Student: The target is small ribosomal subunit protein uS7, from bacteria.

Target sequence: MPRKRVIARREVLPDPKYGSVQLAKFITILMLSGKKSLAERIIYGALGRVSEKANQDPMDVLEKALENVRPLVEVKSRRVGGATYQVPVEVRPERRSTLAMRWLVEAARKRSEKSMDLRLAGELLDAHEGKGTAVKKREDTHRMAEANKAFAHYRW

Starting minibinder: GREERRRRYLRQWLELREQFRAAERRGEEGDGEAADRAAQATLDRLNELVLEMSPEDFRAVYRAAQ

Here is the predicted structure of the unmutated complex.
């Protein structure tokens, strides 16, 4: 022994077009089956569409969209005494961005536009305006956390 | 109307609150496994109720239940 337990650390290099580590992370979350160049084309196409529609810097639209989707709290299942409980927990900052990106991708995939770049653009524009499925997911998550917190107080 | 809908939601919330408190009392009396199952079922129903309500109805019911 020793066993090789260390997985090589992954540094997220900035994306090649905007120089953004945040966007590089978003590309990674969008990837299917390791197809990075496809994910890049989808995201850059979406940002181009967003810039055109909003007449704004697409990175400003993206940041506002992410901010509107980032959750502060969530409910986590915990196993206590053989039963599963739902416990409200504060979301760590790194995970907030990851959840927001995941929710935007998941929401985009359910949209009806003809291509993924158009779907993602539509979801980003909606989220930028404080609406859309990803923003609804954040709001629902927060309301569930509030309700479960209130019930925790009823235990007393 | 709106007020009737919110009163129905509030009634459901308060019933769930009582079910949860009853489960907690059962666990204190030593029937922990059954109590845990009852408490979890109540929280599952609470989550369903929360997702059913509009944000505005949720806020009104949440405040009324305080």
């Amino acid at each position: 022994m020793p066993r090789k337990r260390v997985i090589a650390r992954r540094e997220v290099l900035p994306d090649p077009k905007y120089g953004s580590v945040q966007l590089a992370k978003f590309i990674t979350i969008l990837m299917l089956s390791g197809k990075k160049s496809l994910a890049e084309r989808i995201i850059y196409g979406a940002l181009g569409r967003v810039s055109e529609k909003a007449n704004q810097d697409p990175m400003d639209v993206l940041e506002k969209a992410l901010e509107n989707v980032r959750p502060l709290v969530e409910v986590k299942s915990r196993r206590v005494g053989g039963a599963t409980y739902q416990v409200p927990v504060e979301v760590r900052p790194e995970r907030r961005s990851t959840l927001a990106m995941r929710w935007l991708v998941e929401a985009a995939r359910k949209r009806s536009e003809k291509s993924m770049d158009l779907r993602l653009a539509g979801e980003l524009l909606d989220a930028h305006e404080g609406k859309g499925t990803a923003v609804k997911k954040r709001e629902d998550t927060h309301r569930m956390a509030e309700a479960n917190k209130a019930f925790a107080h009823y235990r007393w | 109307g709106r007020e009737e809908r919110r009163r129905r939601y509030l009634r459901q919330w308060l019933e769930l609150r009582e079910q949860f408190r009853a489960a907690e009392r059962r666990g204190e009396e030593g029937d922990g496994e059954a109590a845990d199952r009852a408490a979890q079922a109540t929280l599952d129903r609470l989550n369903e109720l929360v997702l059913e309500m509009s944000p505005e109805d949720f806020r009104a019911v949440y405040r009324a239940a305080q």

Tutor: All the structures and binding effects here are inferred by computation, not observed in experiments.

Student: What happens to the binder with methionine in place of Leu46 in helix 2 and alanine in place of Pro55 in helix 3?

Tutor: This mutant is expected to be a much weaker binder than the start. Leu46 rests against the target's Ala147 and Phe151, and Pro55 against its Arg143. The mutant cannot be placed reliably, so its contacts are unknown. Both new residues are more flexible, which may loosen the fit.

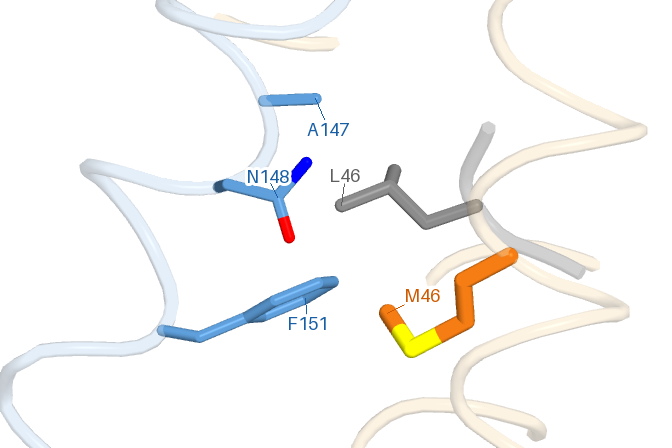
Methionine in place of Leu46 near the target's Ala147, Asn148 and Phe151, with the old side chain gray, the new one orange and target residues blue. Only one of the repeated predictions is pictured each time, with dashes for its possible hydrogen bonds; some don't hold up in repeat predictions, and the text doesn't count them.

Student: And isoleucine in place of Arg37 in helix 2, with tryptophan in place of Phe58 in helix 3?

Tutor: That pair is far inferior by the score, and its position on the target is uncertain. Arg37 has no lasting contact in the starting design, whereas Phe58 lies against the target's Arg143 and Glu146. The larger ring may not fit there, though I cannot separate the two effects.

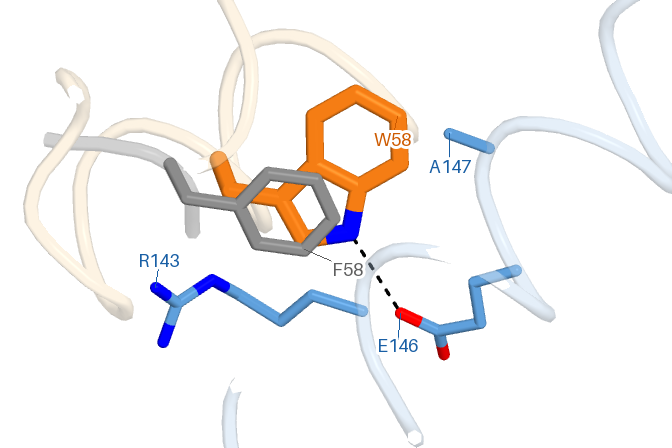
Tryptophan in place of Phe58, with the target's Arg143, Glu146 and Ala147.

Student: What about histidine in place of Phe58 and alanine in place of its neighbor Arg59?

Tutor: Together they are predicted to weaken binding greatly, and no dependable pose emerges. Arg59 forms a salt bridge with the target's Glu146, which alanine cannot do, and histidine is smaller and more polar than phenylalanine. Both changes could undermine the hold of helix 3.

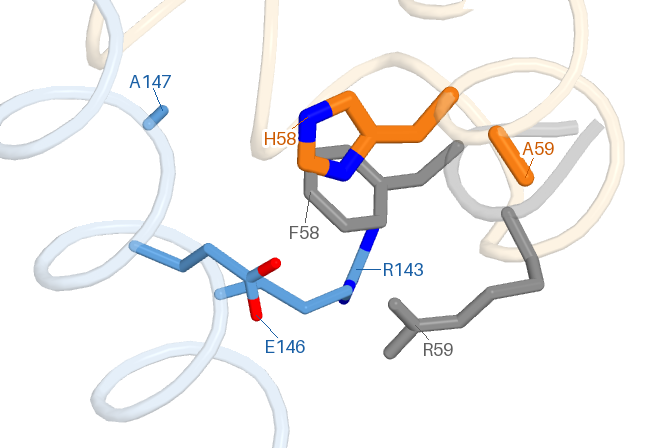
Histidine in place of Phe58 and alanine in place of Arg59, by the target's Arg143, Glu146 and Ala147.

Student: Suppose we take tyrosine in place of Leu46 and glutamine in place of Phe58.

Tutor: That is expected to hurt badly, again leaving the binding arrangement unresolved. Tyrosine brings bulk and a hydroxyl to the nonpolar contact with the target's Ala147 and Phe151, while glutamine removes the ring beside its Arg143. Either could be responsible.

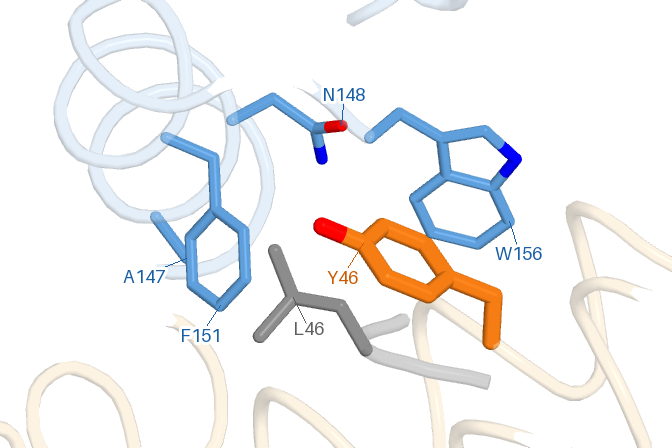
Tyrosine in place of Leu46, near the target's Ala147, Asn148, Phe151 and Trp156.

Student: How about methionine in place of Trp13 in helix 1, plus aspartate in place of Arg59?

Tutor: By the score it is far inferior, with no trustworthy placement. Trp13 covers the target's Ala147 and Phe151 with a broad face that methionine lacks. Aspartate puts a negative charge where Arg59 pairs with the target's Glu146, so attraction may turn into repulsion.

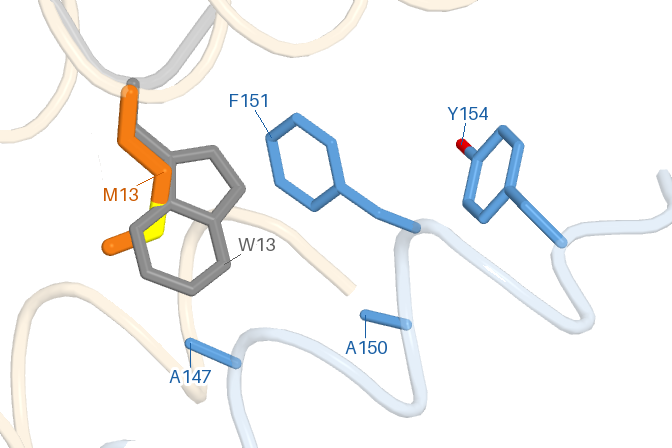
Methionine in place of Trp13, with the target's Ala147, Ala150, Phe151 and Tyr154.

Student: What of phenylalanine in place of Val50 in helix 2 and arginine in place of Pro55?

Tutor: A much weaker binder is expected, and its pose is unclear. Val50 fits against the target's Arg143 and Met144, where a ring may be too large. Arginine at binder position 55 would also bring a positive charge close to that same Arg143.

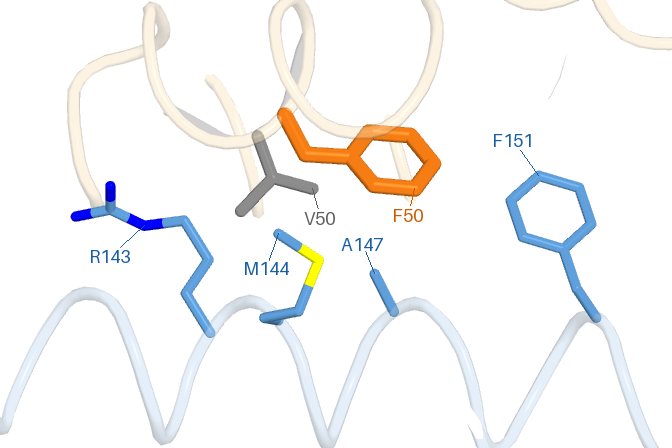
Phenylalanine in place of Val50, near the target's Arg143, Met144, Ala147 and Phe151.

Student: And glutamate in place of Asp36 with glutamine in place of Asp44, both in helix 2?

Tutor: This mutant is superior by the score and becomes the current lead. Asp36 touches the target's Ala83 and hydrogen-bonds to its Tyr85, yet Glu36 holds no steady contact. Position 44 has none before or after. The contacts do not explain the gain.

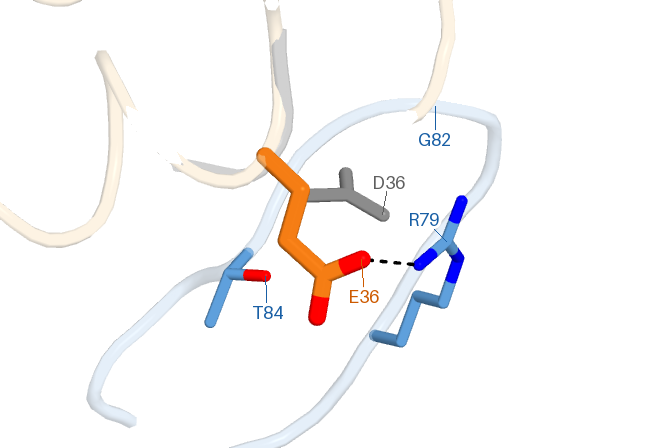
Glutamate in place of Asp36 near the target's Arg79, Gly82 and Thr84, with the old binder overlaid on the new pose.

Student: Building on that, what about asparagine in place of Phe20 in helix 1 and histidine in place of Gln40 in helix 2?

Tutor: They are predicted to weaken binding relative to the current lead. Like Phe20, Asn20 touches the target's Phe151, and it adds a hydrogen bond to that residue's backbone. His40 bonds to the backbone of the target's Thr84, a residue Gln40 rests against. Meanwhile, the binder's Arg21 loses the target's Tyr154. The new bonds may not repay the loss of nonpolar surface.

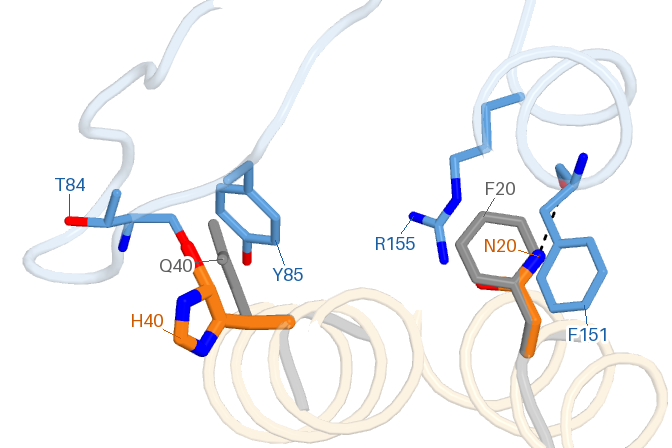
Asparagine in place of Phe20 and histidine in place of Gln40 by the target's Thr84, Tyr85, Phe151 and Arg155, with the old binder overlaid on the new pose.

Student: How do aspartate in place of Glu18 and tyrosine in place of Arg21 fare in helix 1?

Tutor: They are expected to hurt. Glu18 has no persistent contact, and Asp18 only grazes the target's Tyr154. Arg21 leans on Tyr154, whereas Tyr21 lies against the target's Arg155 and Trp156 and hydrogen-bonds to the Arg155 backbone. Perhaps Tyr154 is the more useful partner, or aspartate destabilizes the helix.

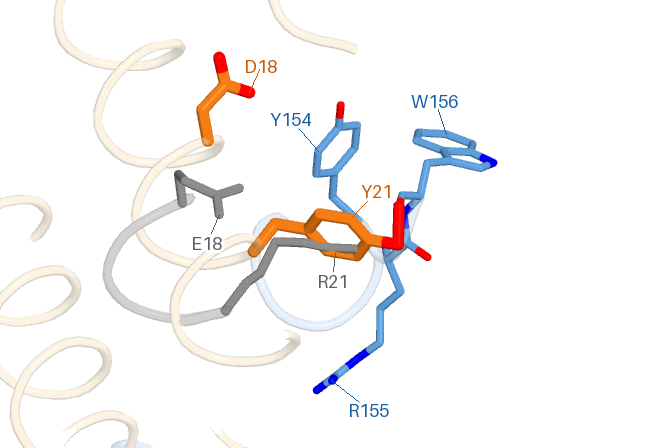
Tyrosine in place of Arg21 and aspartate in place of Glu18, with the target's Tyr154, Arg155 and Trp156.

Student: What about phenylalanine in place of Arg17 in helix 1 and leucine in place of Arg59?

Tutor: The mutant is far inferior to the current lead by the score. Phe17 keeps Arg17's contact with the target's Phe151 and adds Tyr154, but Leu59 gives up the salt bridge and finds no partner. The binder's Phe58 also loses Glu146, and its Arg21 loses Tyr154. A loosened helix 3 is a plausible cause.

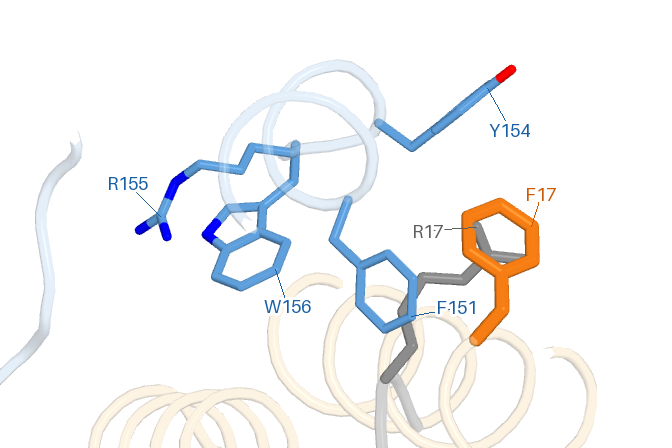
Phenylalanine in place of Arg17, near the target's Phe151, Tyr154, Arg155 and Trp156.

Student: And valine in place of Leu16 in helix 1, with leucine in place of Ala35 in helix 2?

Tutor: These are predicted to weaken binding sharply. Position 16 touches the target's Phe151 either way, position 35 stays out of steady contact, and the binder's Tyr62 even gains the target's Ala150. The contacts offer no explanation. Valine suits helices less well, and the bulkier Leu35 might disturb the binder's own fold.

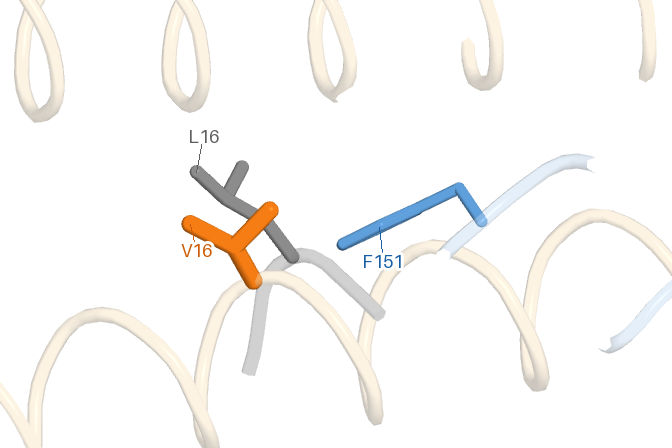
Valine in place of Leu16, beside the target's Phe151.

Student: Consider glutamate in place of Arg17 and tyrosine in place of Phe58.

Tutor: That is expected to hurt severely, and the complex cannot be modelled with confidence. Glutamate shortens the side chain and reverses its charge beside the target's Phe151. Tyrosine adds only a hydroxyl near its Arg143 and Glu146. Space may be tight there, but position 17 could equally account for the drop.

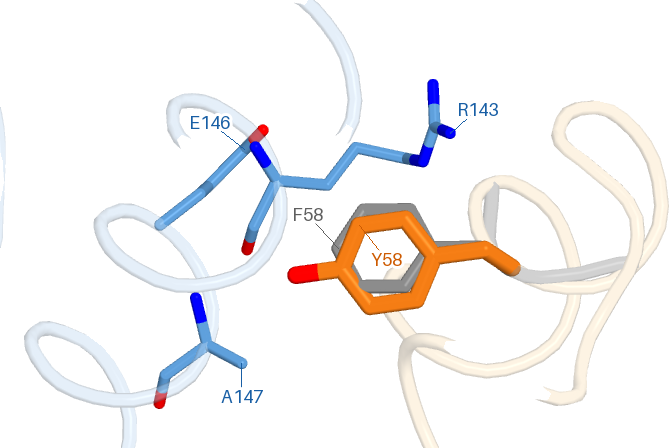
Tyrosine in place of Phe58 by the target's Arg143, Glu146 and Ala147, with the mutant overlaid on the earlier design's pose.

Student: What happens with tyrosine in place of Val50 and histidine in place of Arg59?

Tutor: It is expected to be a far weaker binder, without a reliable pose. Another ring replaces the compact valine against the target's Arg143 and Met144. Histidine, short and mostly uncharged, is probably a poor partner for its Glu146.

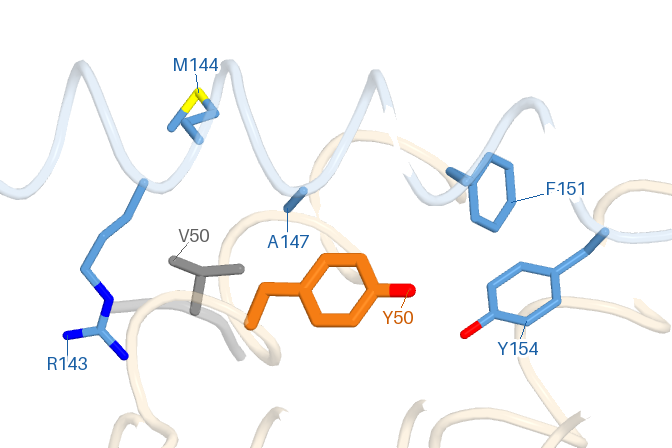
Tyrosine in place of Val50, near the target's Arg143, Met144, Ala147, Phe151 and Tyr154.

Student: How about methionine in place of Glu24 in helix 1 and threonine in place of Asn47 in helix 2?

Tutor: This one is inferior by the score. Glu24 just brushes the target's Tyr154, while Met24 rests on its Arg155, and the binder's Phe20 picks up Tyr154. Thr47 keeps the contact with the target's Met144 but loses Asn47's hydrogen bonds to its Gln86 and Asn148. Those bonds may matter more than the added packing.

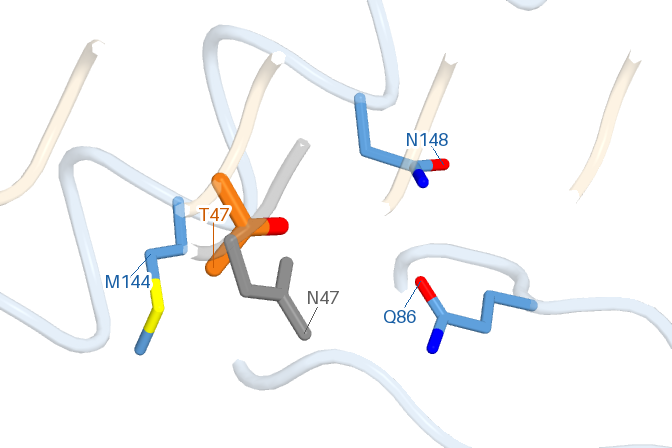
Threonine in place of Asn47, with the target's Gln86, Met144 and Asn148.

Student: And lysine in place of Arg21, with glutamate in place of Gln40?

Tutor: Predicted binding is about unchanged, so the current lead stays. Lys21 preserves the contact with the target's Tyr154. Glu40 still touches the target's Thr84, adds Tyr85, and hydrogen-bonds to the backbone and side chain of Gln86. The binder's Glu36 also reaches the target's Ala83. The cost of pulling a charge out of water may cancel these gains.

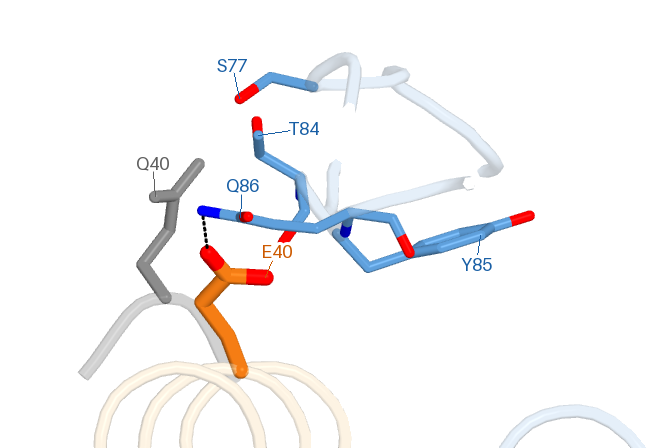
Glutamate in place of Gln40, near the target's Ser77, Thr84, Tyr85 and Gln86.

Student: What about leucine in place of Gln40 and alanine in place of Glu48, also in helix 2?

Tutor: They are predicted to strengthen binding greatly, making this mutant the current lead. The pose shifts, and Leu40 sits against the target's Val80 and Tyr85, where Gln40 touched Thr84. The binder's Glu36 now forms a salt bridge with the target's Arg78 and touches Val80, while its Glu33 hydrogen-bonds to the backbone of the target's Gly81. Position 48 has no steady contact either way. Leucine probably suits this hydrophobic patch better than the polar residues do, though helix-favoring Ala48 may contribute.

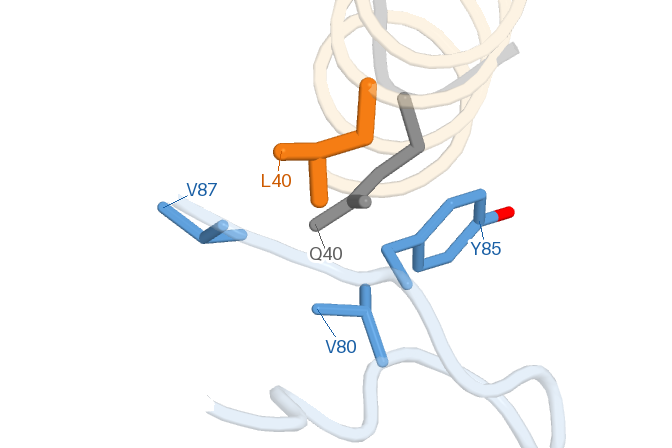
Leucine in place of Gln40 by the target's Val80, Tyr85 and Val87, with the old binder overlaid on the new pose.

Student: Which design is best overall?

Tutor: That last mutant, which carries Glu36, Leu40, Gln44 and Ala48. It is far superior to the start by the score, and its interface is predicted with confidence.

Final sequence: GREERRRRYLRQWLELREQFRAAERRGEEGDGEAAERAALATLQRLNALVLEMSPEDFRAVYRAAQ

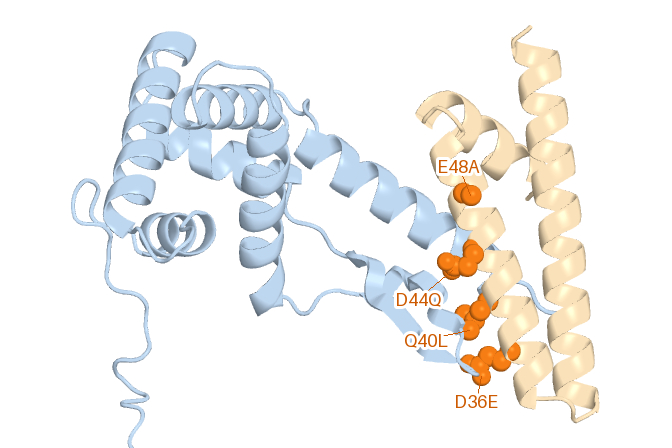
The whole final complex, with the target pale blue, the binder pale orange and side chains that differ from the start as orange spheres.

Student: So what does this target want from a binder?

Tutor: The predictions favor hydrophobic cover for the target's Phe151, supplied by the binder's Trp13, Leu16, Phe20, Leu43 and Leu46, with Arg17 alongside and Arg21 on the target's Tyr154. Along the target's helix, they favor compact Val50 and Pro55 against Arg143, Phe58 against Arg143 and Glu146, and positive Arg59 paired with Glu146.

On the target's strands, they favor nonpolar Leu40 against Val80 and Tyr85, acidic Glu36 by Arg78, and amides that can hydrogen-bond: Gln44 to Gln86, and Asn47 to Gln86 and the helical Asn148.

They argue against rings at binder position 50, replacing Leu46, Phe58 or Arg59, and trading nonpolar packing for extra hydrogen bonds. Since substitutions always come in pairs here, each preference for a single position remains an inference.